# Editing a nanobody against a DUF4326 protein

The target is a DUF4326 domain-containing protein, and the sequence used here may be just one domain of it. The site is built mostly from loops, with positively charged arginines lying among aromatic and other nonpolar side chains.

Target sequence: MPERIQRKRSKGWRMPEGAIYVGRPSKWGSPFVVGAVADRRYMGLVEQLVIYDRAHSVELYRDWLMNPVTCFMTGFYAMHPKLLDLTELRGHDLVCWCPLDQPCHADVLLELANGDH

Starting nanobody: EVQLAESGGGLVEPGGSLRLSCAASGRTDDIYIMGWGRQAPGKQRELVATISDDGYTFYVDSVKGRFTISRDNAKNTVYLQMNSLKPEDTAVYYCNAENLVDGAFEPDSWGQGTQVTVSS

Computed backbone of the complex, before any changes:
Amino acid sequence: MPERIQRKRSKGWRMPEGAIYVGRPSKWGSPFVVGAVADRRYMGLVEQLVIYDRAHSVELYRDWLMNPVTCFMTGFYAMHPKLLDLTELRGHDLVCWCPLDQPCHADVLLELANGDH
Amino acid sequence: EVQLAESGGGLVEPGGSLRLSCAASGRTDDIYIMGWGRQAPGKQRELVATISDDGYTFYVDSVKGRFTISRDNAKNTVYLQMNSLKPEDTAVYYCNAENLVDGAFEPDSWGQGTQVTVSS
Repeated sequence: MPERIQRKRSKGWRMPEGAIYVGRPSKWGSPFVVGAVADRRYMGLVEQLVIYDRAHSVELYRDWLMNPVTCFMTGFYAMHPKLLDLTELRGHDLVCWCPLDQPCHADVLLELANGDH
Repeated sequence: EVQLAESGGGLVEPGGSLRLSCAASGRTDDIYIMGWGRQAPGKQRELVATISDDGYTFYVDSVKGRFTISRDNAKNTVYLQMNSLKPEDTAVYYCNAENLVDGAFEPDSWGQGTQVTVSS
């Protein structure tokens, strides 16, 4: 069963073989940084959203991946998620910086890449 | 607080090259990502390229193959080598930096910008 792995800077830590780094600035990285403002664009309307905690960031990331008509602008990101092929992640452990006891966008990627739909 | 100082902008003919530099100072210990955005007159600021302190990179499609980002971690400096410049690359280029603290990214910092003009 694929798992989330916390990347560390500690001496001796190394990327597990076969794992995929899904943090910034890779294409899998979340554009939704806690404390930043995201501009959601939907059907010609623009809404500013303040990202107030990790759970909110993860919720926005899920929304971003699952709604092809919505485009988010956060800092300098303008990518639309429909260009991501989640099958690339199927069966792989995913690595990011987030502590394992905290919400992380990698949990969304694990769910969507490995789930039956 | 992080201070960012861009340099290397200028006027160049189409097909020419420029190299931008950006030095970070102040609270630099937690800078994980450095990069470049640009803003053309009348347009929104857009991403150009980013690089992490351990070598992960991103480029916007319009510059792939023409621009190369690199970084000197010891100097807290990021570089953007811009080759095969086109009039469409004319913009103010902004350096940015993003901190990673305790497994969380913080909102990024931006420099004051350096003008790049490509004219035929």

Numbering runs sequentially along each chain and follows no antibody scheme. All structures and binding effects here are computed predictions rather than laboratory measurements. Each variant is made from, and compared with, the best design so far.

## Glu98→Tyr

Glu98→Tyr, in the binder's CDR3, ranks far lower. Glutamate forms a salt bridge with target Arg24, which a neutral, bulky tyrosine cannot reproduce. The variant has no reliable pose, so its contacts are unknown.

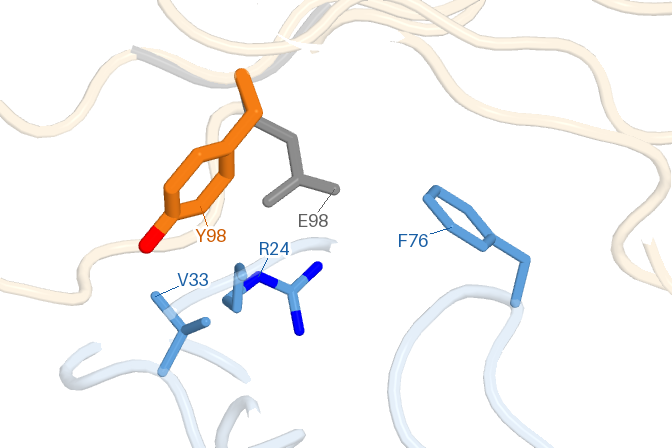
Glu98→Tyr overlaid on the earlier pose near target Arg24, Val33 and Phe76, with the old side chain gray, the new one orange and target residues blue. Throughout, dashed lines are the polar contacts of just the one model drawn; some don't hold up in repeat predictions, and the text doesn't count them.

## Gly103→Ala

Gly103→Ala, also in CDR3, scores far below the starting design. Glycine only grazes target Arg54, Trp97, Cys98 and Pro99. Those faint contacts don't explain why adding a methyl group leaves the docking uncertain.

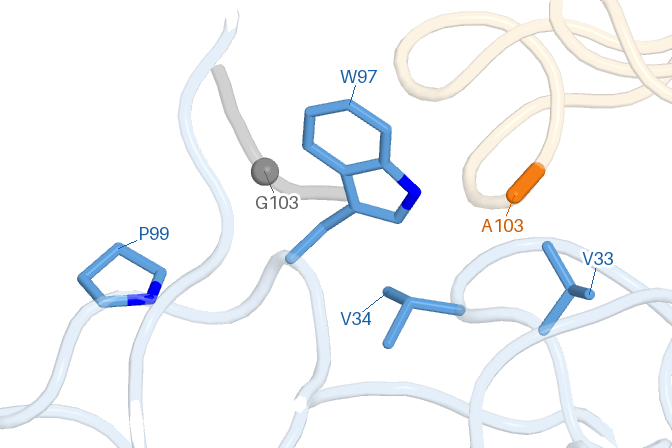
Gly103→Ala overlaid on the earlier pose, with target Val33, Val34, Trp97 and Pro99.

## Leu100→Ile

Leu100→Ile is predicted to be very harmful. This CDR3 leucine rests against target Trp97, and its isomer yields no dependable complex. Branching closer to the backbone may spoil the fit.

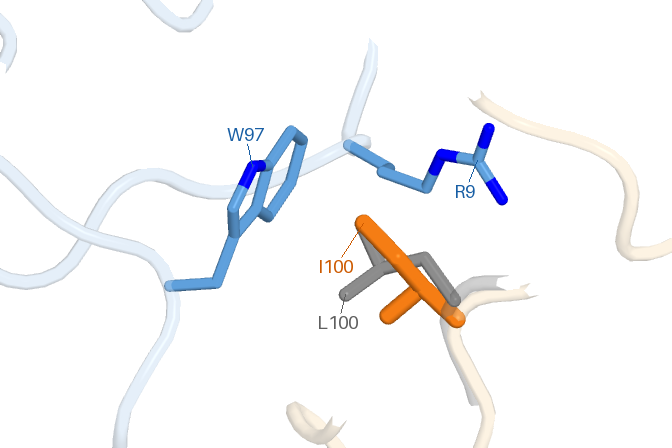
Leu100→Ile with target Arg9 and Trp97.

## Ser52→Glu and Phe105→Val

Together, Ser52→Glu and Phe105→Val are strongly disfavored by the calculation. Ser52 in CDR2 brushes target Pro25, while Phe105 in CDR3 lies against Arg24, Val33 and Trp97. The model cannot place the variant confidently, and either the added charge or the lost ring could be responsible.

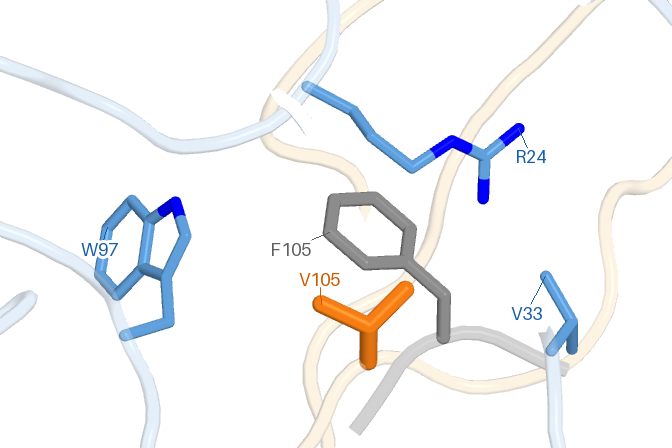
Phe105→Val with target Arg24, Val33 and Trp97.

## Ile33→Val

Ile33→Val in CDR1 ranks much lower. Isoleucine fits against target Arg24 and Pro25, and with valine no clear pose emerges. The shorter side chain may leave a gap.

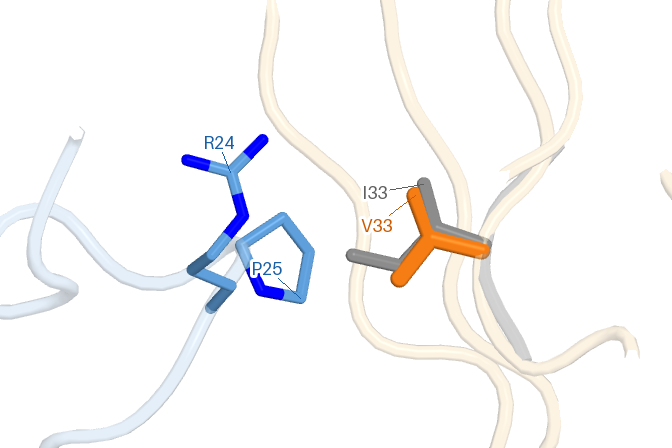
Ile33→Val overlaid on the earlier pose, with target Arg24 and Pro25.

## Tyr32→Phe and Glu98→Pro

The pair Tyr32→Phe and Glu98→Pro scores far below the start. Tyr32 in CDR1, which contacts target Trp97, loses its hydroxyl, while proline removes the charge that pairs with Arg24 and constrains CDR3. The pose is uncertain and the two effects cannot be separated.

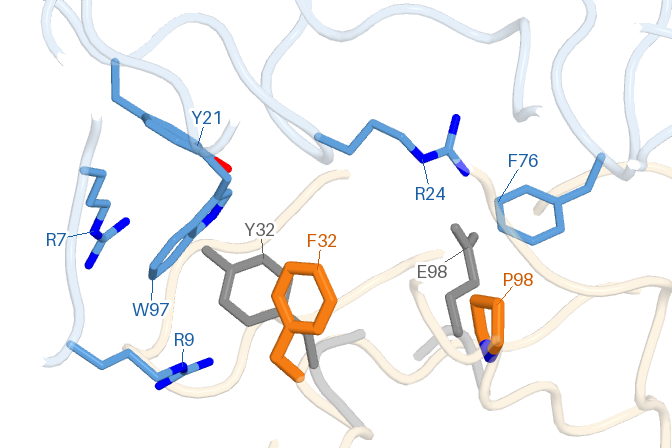
Tyr32→Phe and Glu98→Pro overlaid on the earlier pose, with target Arg7, Arg24 and Trp97 among the residues drawn.

## Gly103→Ala and Pro107→Glu

Combining Gly103→Ala with Pro107→Glu is predicted to be very harmful. Pro107 in CDR3 sits on the target's Gly35–Ala36 strand, and the variant has no trustworthy pose. Alanine at 103 does as much alone, so this says little about the glutamate.

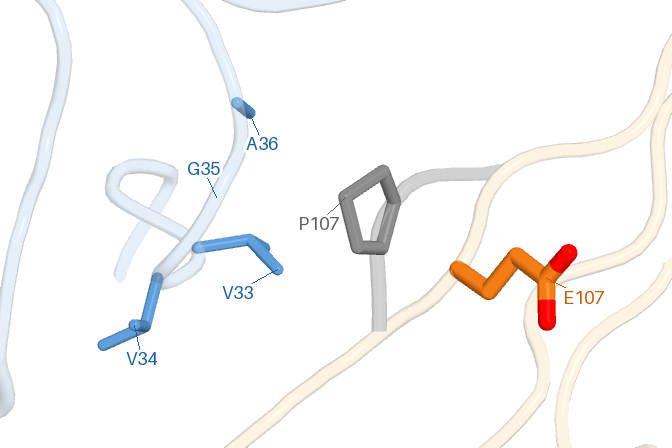
Pro107→Glu overlaid on the earlier pose, with target Val33 through Ala36.

## Gly103→Tyr

Gly103→Tyr ranks higher and becomes the best design so far. Where glycine hardly reaches the target, tyrosine lies against Lys8 and Trp97, and its backbone hydrogen-bonds to Arg54. Glycine is evidently not required: a ring probably covers surface that alanine is too short to reach.

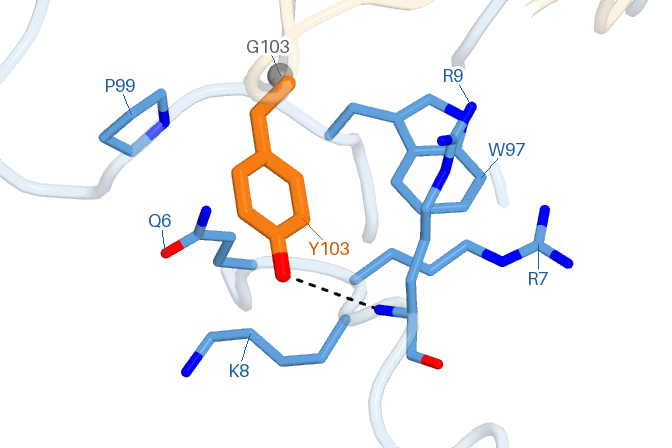
Gly103→Tyr with target Lys8, Trp97 and nearby residues.

## Tyr56→Ile and Phe58→Leu

Tyr56→Ile with Phe58→Leu, both in CDR2, scores above the Tyr103 design, and both edits are carried forward. Ile56 keeps tyrosine's contacts with target Tyr21 and Pro25. Phe58 rests on Pro25, whereas Leu58 meets Lys27 and Met79, and binder Thr50 now reaches target Tyr77. Smaller aliphatic side chains may let the loop settle better, though neither edit can be credited alone.

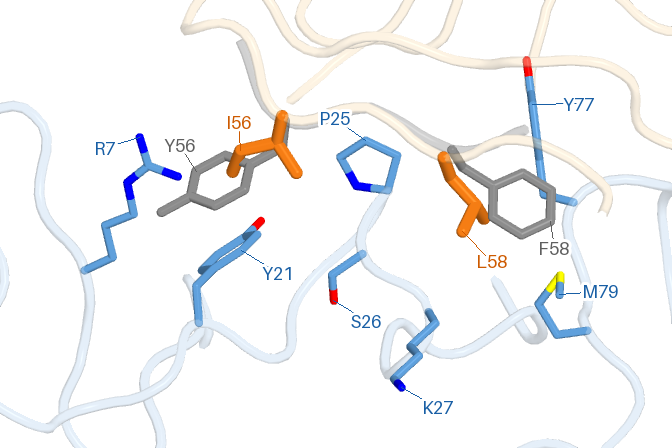
Tyr56→Ile and Phe58→Leu with target Tyr21, Pro25, Lys27, Met79 and their neighbors.

## Glu98→Phe

The calculation strongly disfavors Glu98→Phe. Glutamate pairs with target Arg24 and by now also touches Tyr77, while phenylalanine merely leans on Arg24. Binder Thr50, Leu58 and Phe105 lose contacts too. As with tyrosine, a ring seems poorly suited to this spot.

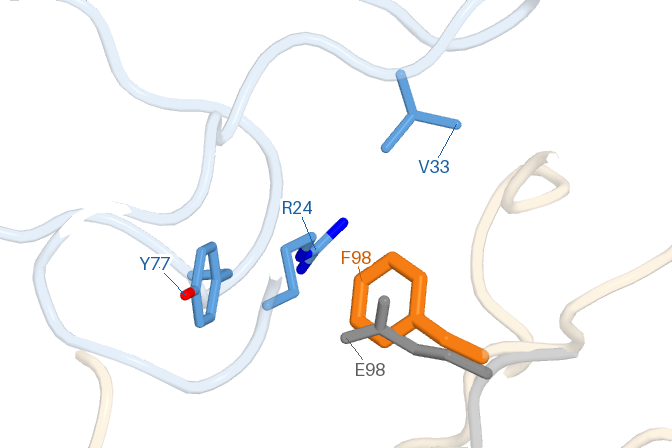
Glu98→Phe with target Arg24, Val33 and Tyr77.

## Asp53→Leu and Pro107→Tyr

Asp53→Leu plus Pro107→Tyr ranks far lower. The CDR2 salt bridge to target Arg9 disappears, as does proline's fit against Gly35 and Ala36, and neither replacement finds a stable partner. Binder Leu47 and Thr50 also leave target Tyr77, with Thr50 moving to Phe76. Either edit could account for the drop.

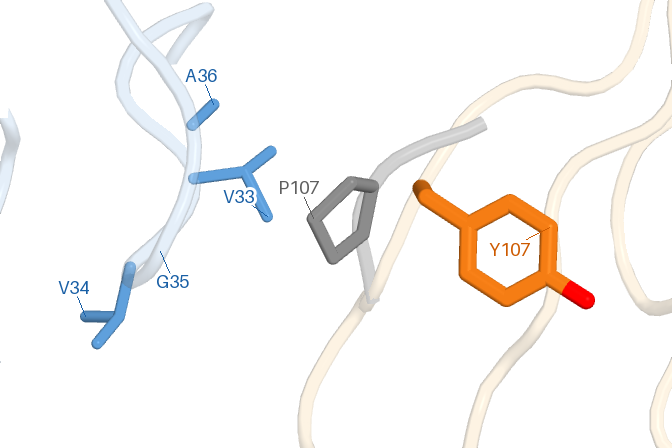
Pro107→Tyr with target Val33 through Ala36.

## Leu58→Phe and Asp108→Tyr

Leu58→Phe with Asp108→Tyr scores below the best design so far. Phe58 retains leucine's contacts with target Lys27 and Met79. In CDR3, Asp108 only skims Tyr77, whereas tyrosine hydrogen-bonds to Arg24 and lies against it, Gly75 and Phe76. Binder Thr50 loses Tyr77, but the contacts don't clearly explain the result: a richer interface need not rank higher.

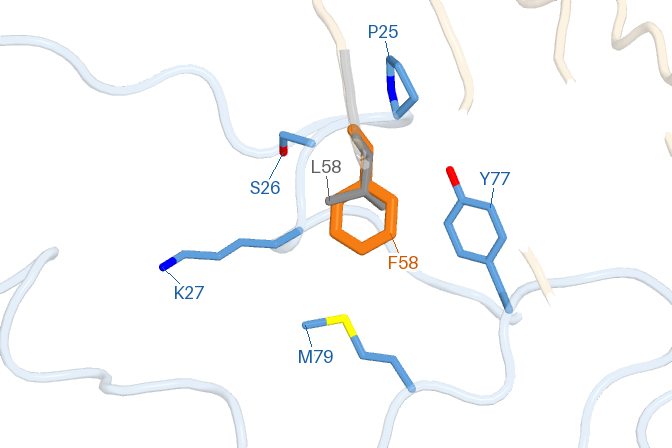
Leu58→Phe with target Lys27, Met79 and nearby residues.

## Glu98→Gln

Glu98→Gln is predicted to be helpful and joins the best design so far. Glutamine trades the salt bridge for hydrogen bonds to both target Arg24 and Tyr77. Binder Asp108 takes over the pairing with Arg24, while Tyr103 loses its backbone bond to Arg54.

Position 98 therefore needs no charge. It seems to want a slim, flexible polar side chain, and an amide can both donate and accept hydrogen bonds.

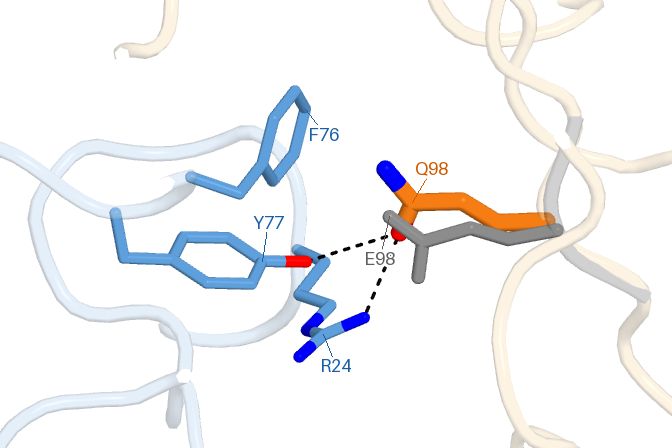
Glu98→Gln with target Arg24, Phe76 and Tyr77.

## Leu100→Pro and Asp108→Ser

Leu100→Pro together with Asp108→Ser ranks much lower. The edits remove the leucine lying against target Arg9 and Trp97 and the charge paired with Arg24. No convincing pose remains, and either loss might be enough.

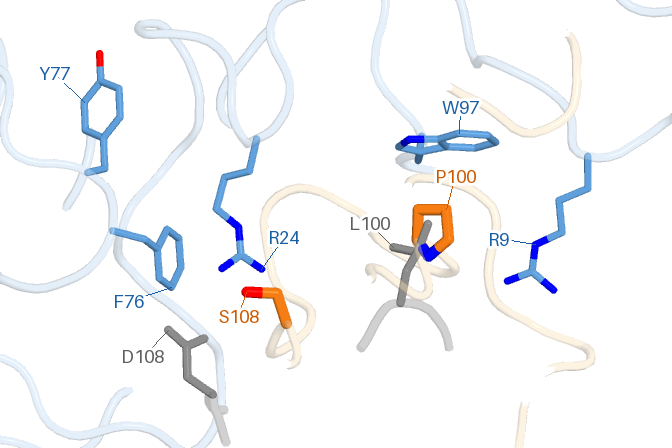
Leu100→Pro and Asp108→Ser with target Arg9, Arg24, Trp97 and their neighbors.

## Asn96→Trp

Asn96→Trp, at the base of CDR3, is disfavored by the calculation. Asparagine sits against target Phe76, but the much larger tryptophan only brushes Phe76 and Arg24. Binder Asp108 also loses its salt bridge, suggesting that the bulk disturbs the arrangement around Arg24.

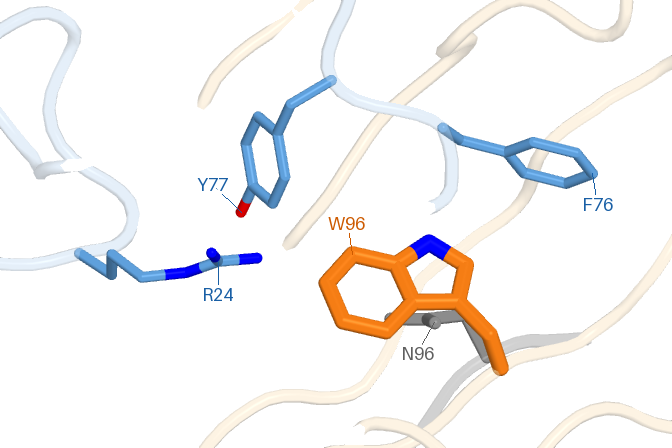
Asn96→Trp with target Arg24, Phe76 and Tyr77.

## Tyr103→Phe

Tyr103→Phe is predicted to be harmless but no improvement, so tyrosine stays. The ring keeps target Trp97 and exchanges Lys8 for Pro99. In the framework, Trp110 gains target Gly75 and Leu47 loses a backbone hydrogen bond with Phe76. The ring apparently matters more than the hydroxyl.

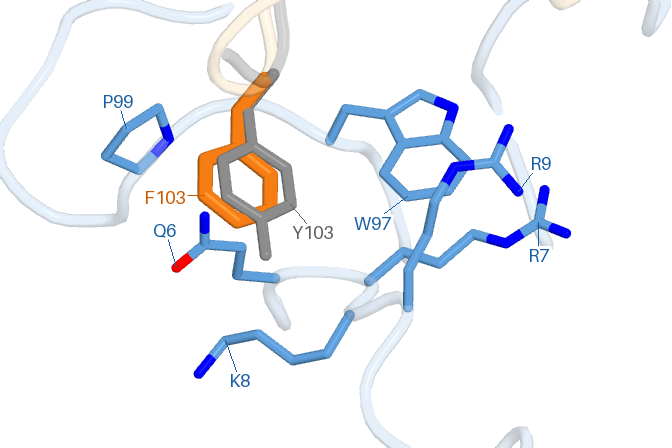
Tyr103→Phe with target Lys8, Trp97, Pro99 and nearby residues.

## Ser52→Asp

Ser52→Asp scores far below the best design so far. Serine now nestles against target Pro25, which aspartate scarcely touches. Binder Ile56 loses Tyr21, and Leu47 its backbone bond. A carboxylate is probably costly beside the nonpolar proline, which would also fit the earlier variant containing Glu52.

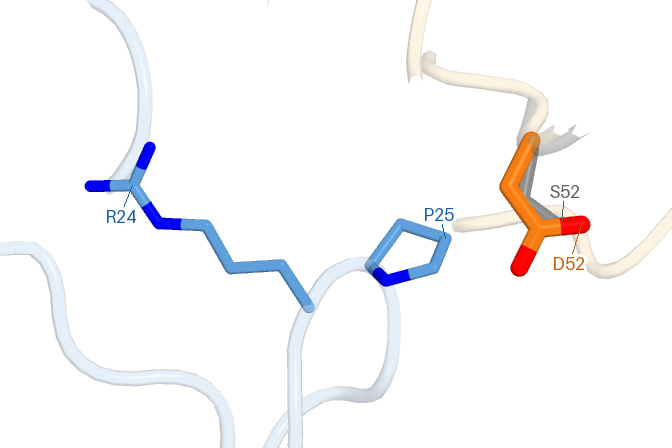
Ser52→Asp with target Arg24 and Pro25.

## Tyr32→Trp

Tyr32→Trp ranks lower. Tyrosine here hydrogen-bonds to target Arg7 and contacts Trp97; tryptophan touches both but loses the bond. Binder Phe105 also parts from Val33, and Leu47 loses its backbone bond. The hydroxyl likely contributes at this position.

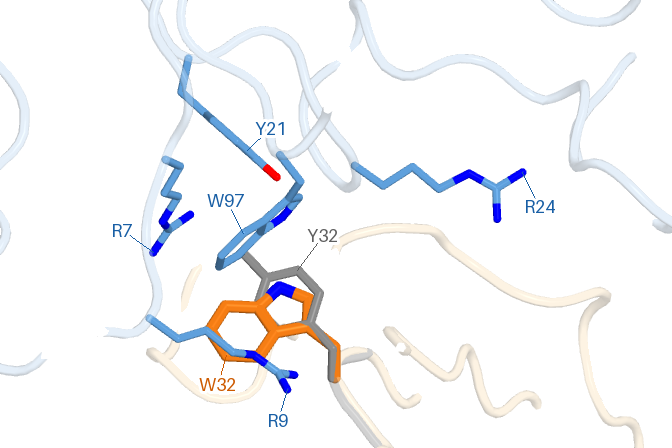
Tyr32→Trp with target Arg7, Trp97 and nearby residues.

## Asp54→Pro

Asp54→Pro in CDR2 is predicted to be very harmful. Aspartate forms a salt bridge with target Arg7, while proline makes no lasting contact. The hydrogen bonds from binder Tyr32 to Arg7 and Leu47 to Phe76 vanish too. Both the lost charge and a stiffer backbone may contribute.

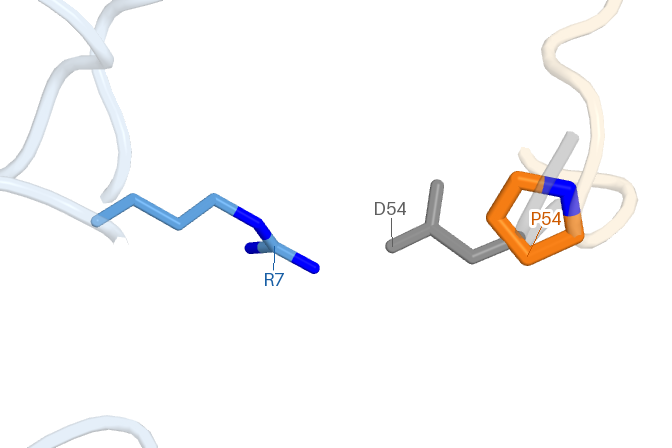
Asp54→Pro with target Arg7.

## The resulting design

The best design overall carries Gly103→Tyr, Tyr56→Ile, Phe58→Leu and Glu98→Gln. It ranks far higher than the start and has a confidently predicted interface.

Final sequence: EVQLAESGGGLVEPGGSLRLSCAASGRTDDIYIMGWGRQAPGKQRELVATISDDGITLYVDSVKGRFTISRDNAKNTVYLQMNSLKPEDTAVYYCNAQNLVDYAFEPDSWGQGTQVTVSS

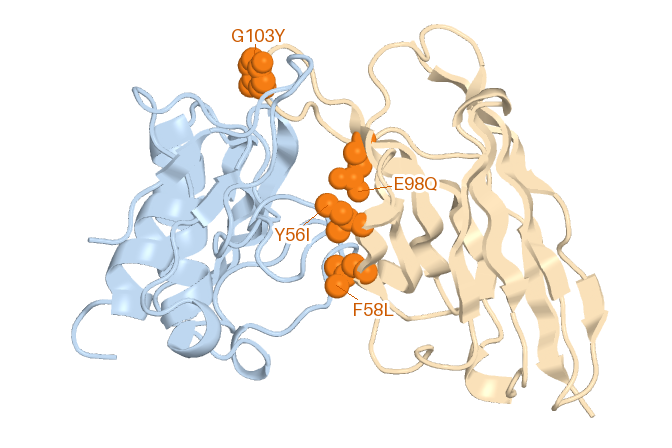
The whole final complex, with the target pale blue, the binder pale orange and side chains that differ from the start as orange spheres.

## What this target wants from a binder

The predictions favor polar partners for the target's arginines: binder Asp54 and Tyr32 for Arg7, and Gln98 and Asp108 for Arg24, with Gln98 also bonding to Tyr77.

Around target Trp97, they favor leucine at binder position 100 and an aromatic ring at 103, alongside Tyr32 and Phe105. Target Pro25 is best served by Ile33, a small neutral Ser52 and the aliphatic pair Ile56 and Leu58. Binder Leu47, Asn96 and Trp110 cover target Phe76, and Pro107 rests on Gly35 and Ala36. Support for positions 56, 58, 105, 107 and 108 comes only from contacts and paired edits.

The calculations argue against rings at binder position 98, tryptophan at 32 or 96, a negative charge at 52, proline at 54 and alanine at 103. Even conservative edits deserve caution, since Ile33→Val and Leu100→Ile are both strongly disfavored in the starting design.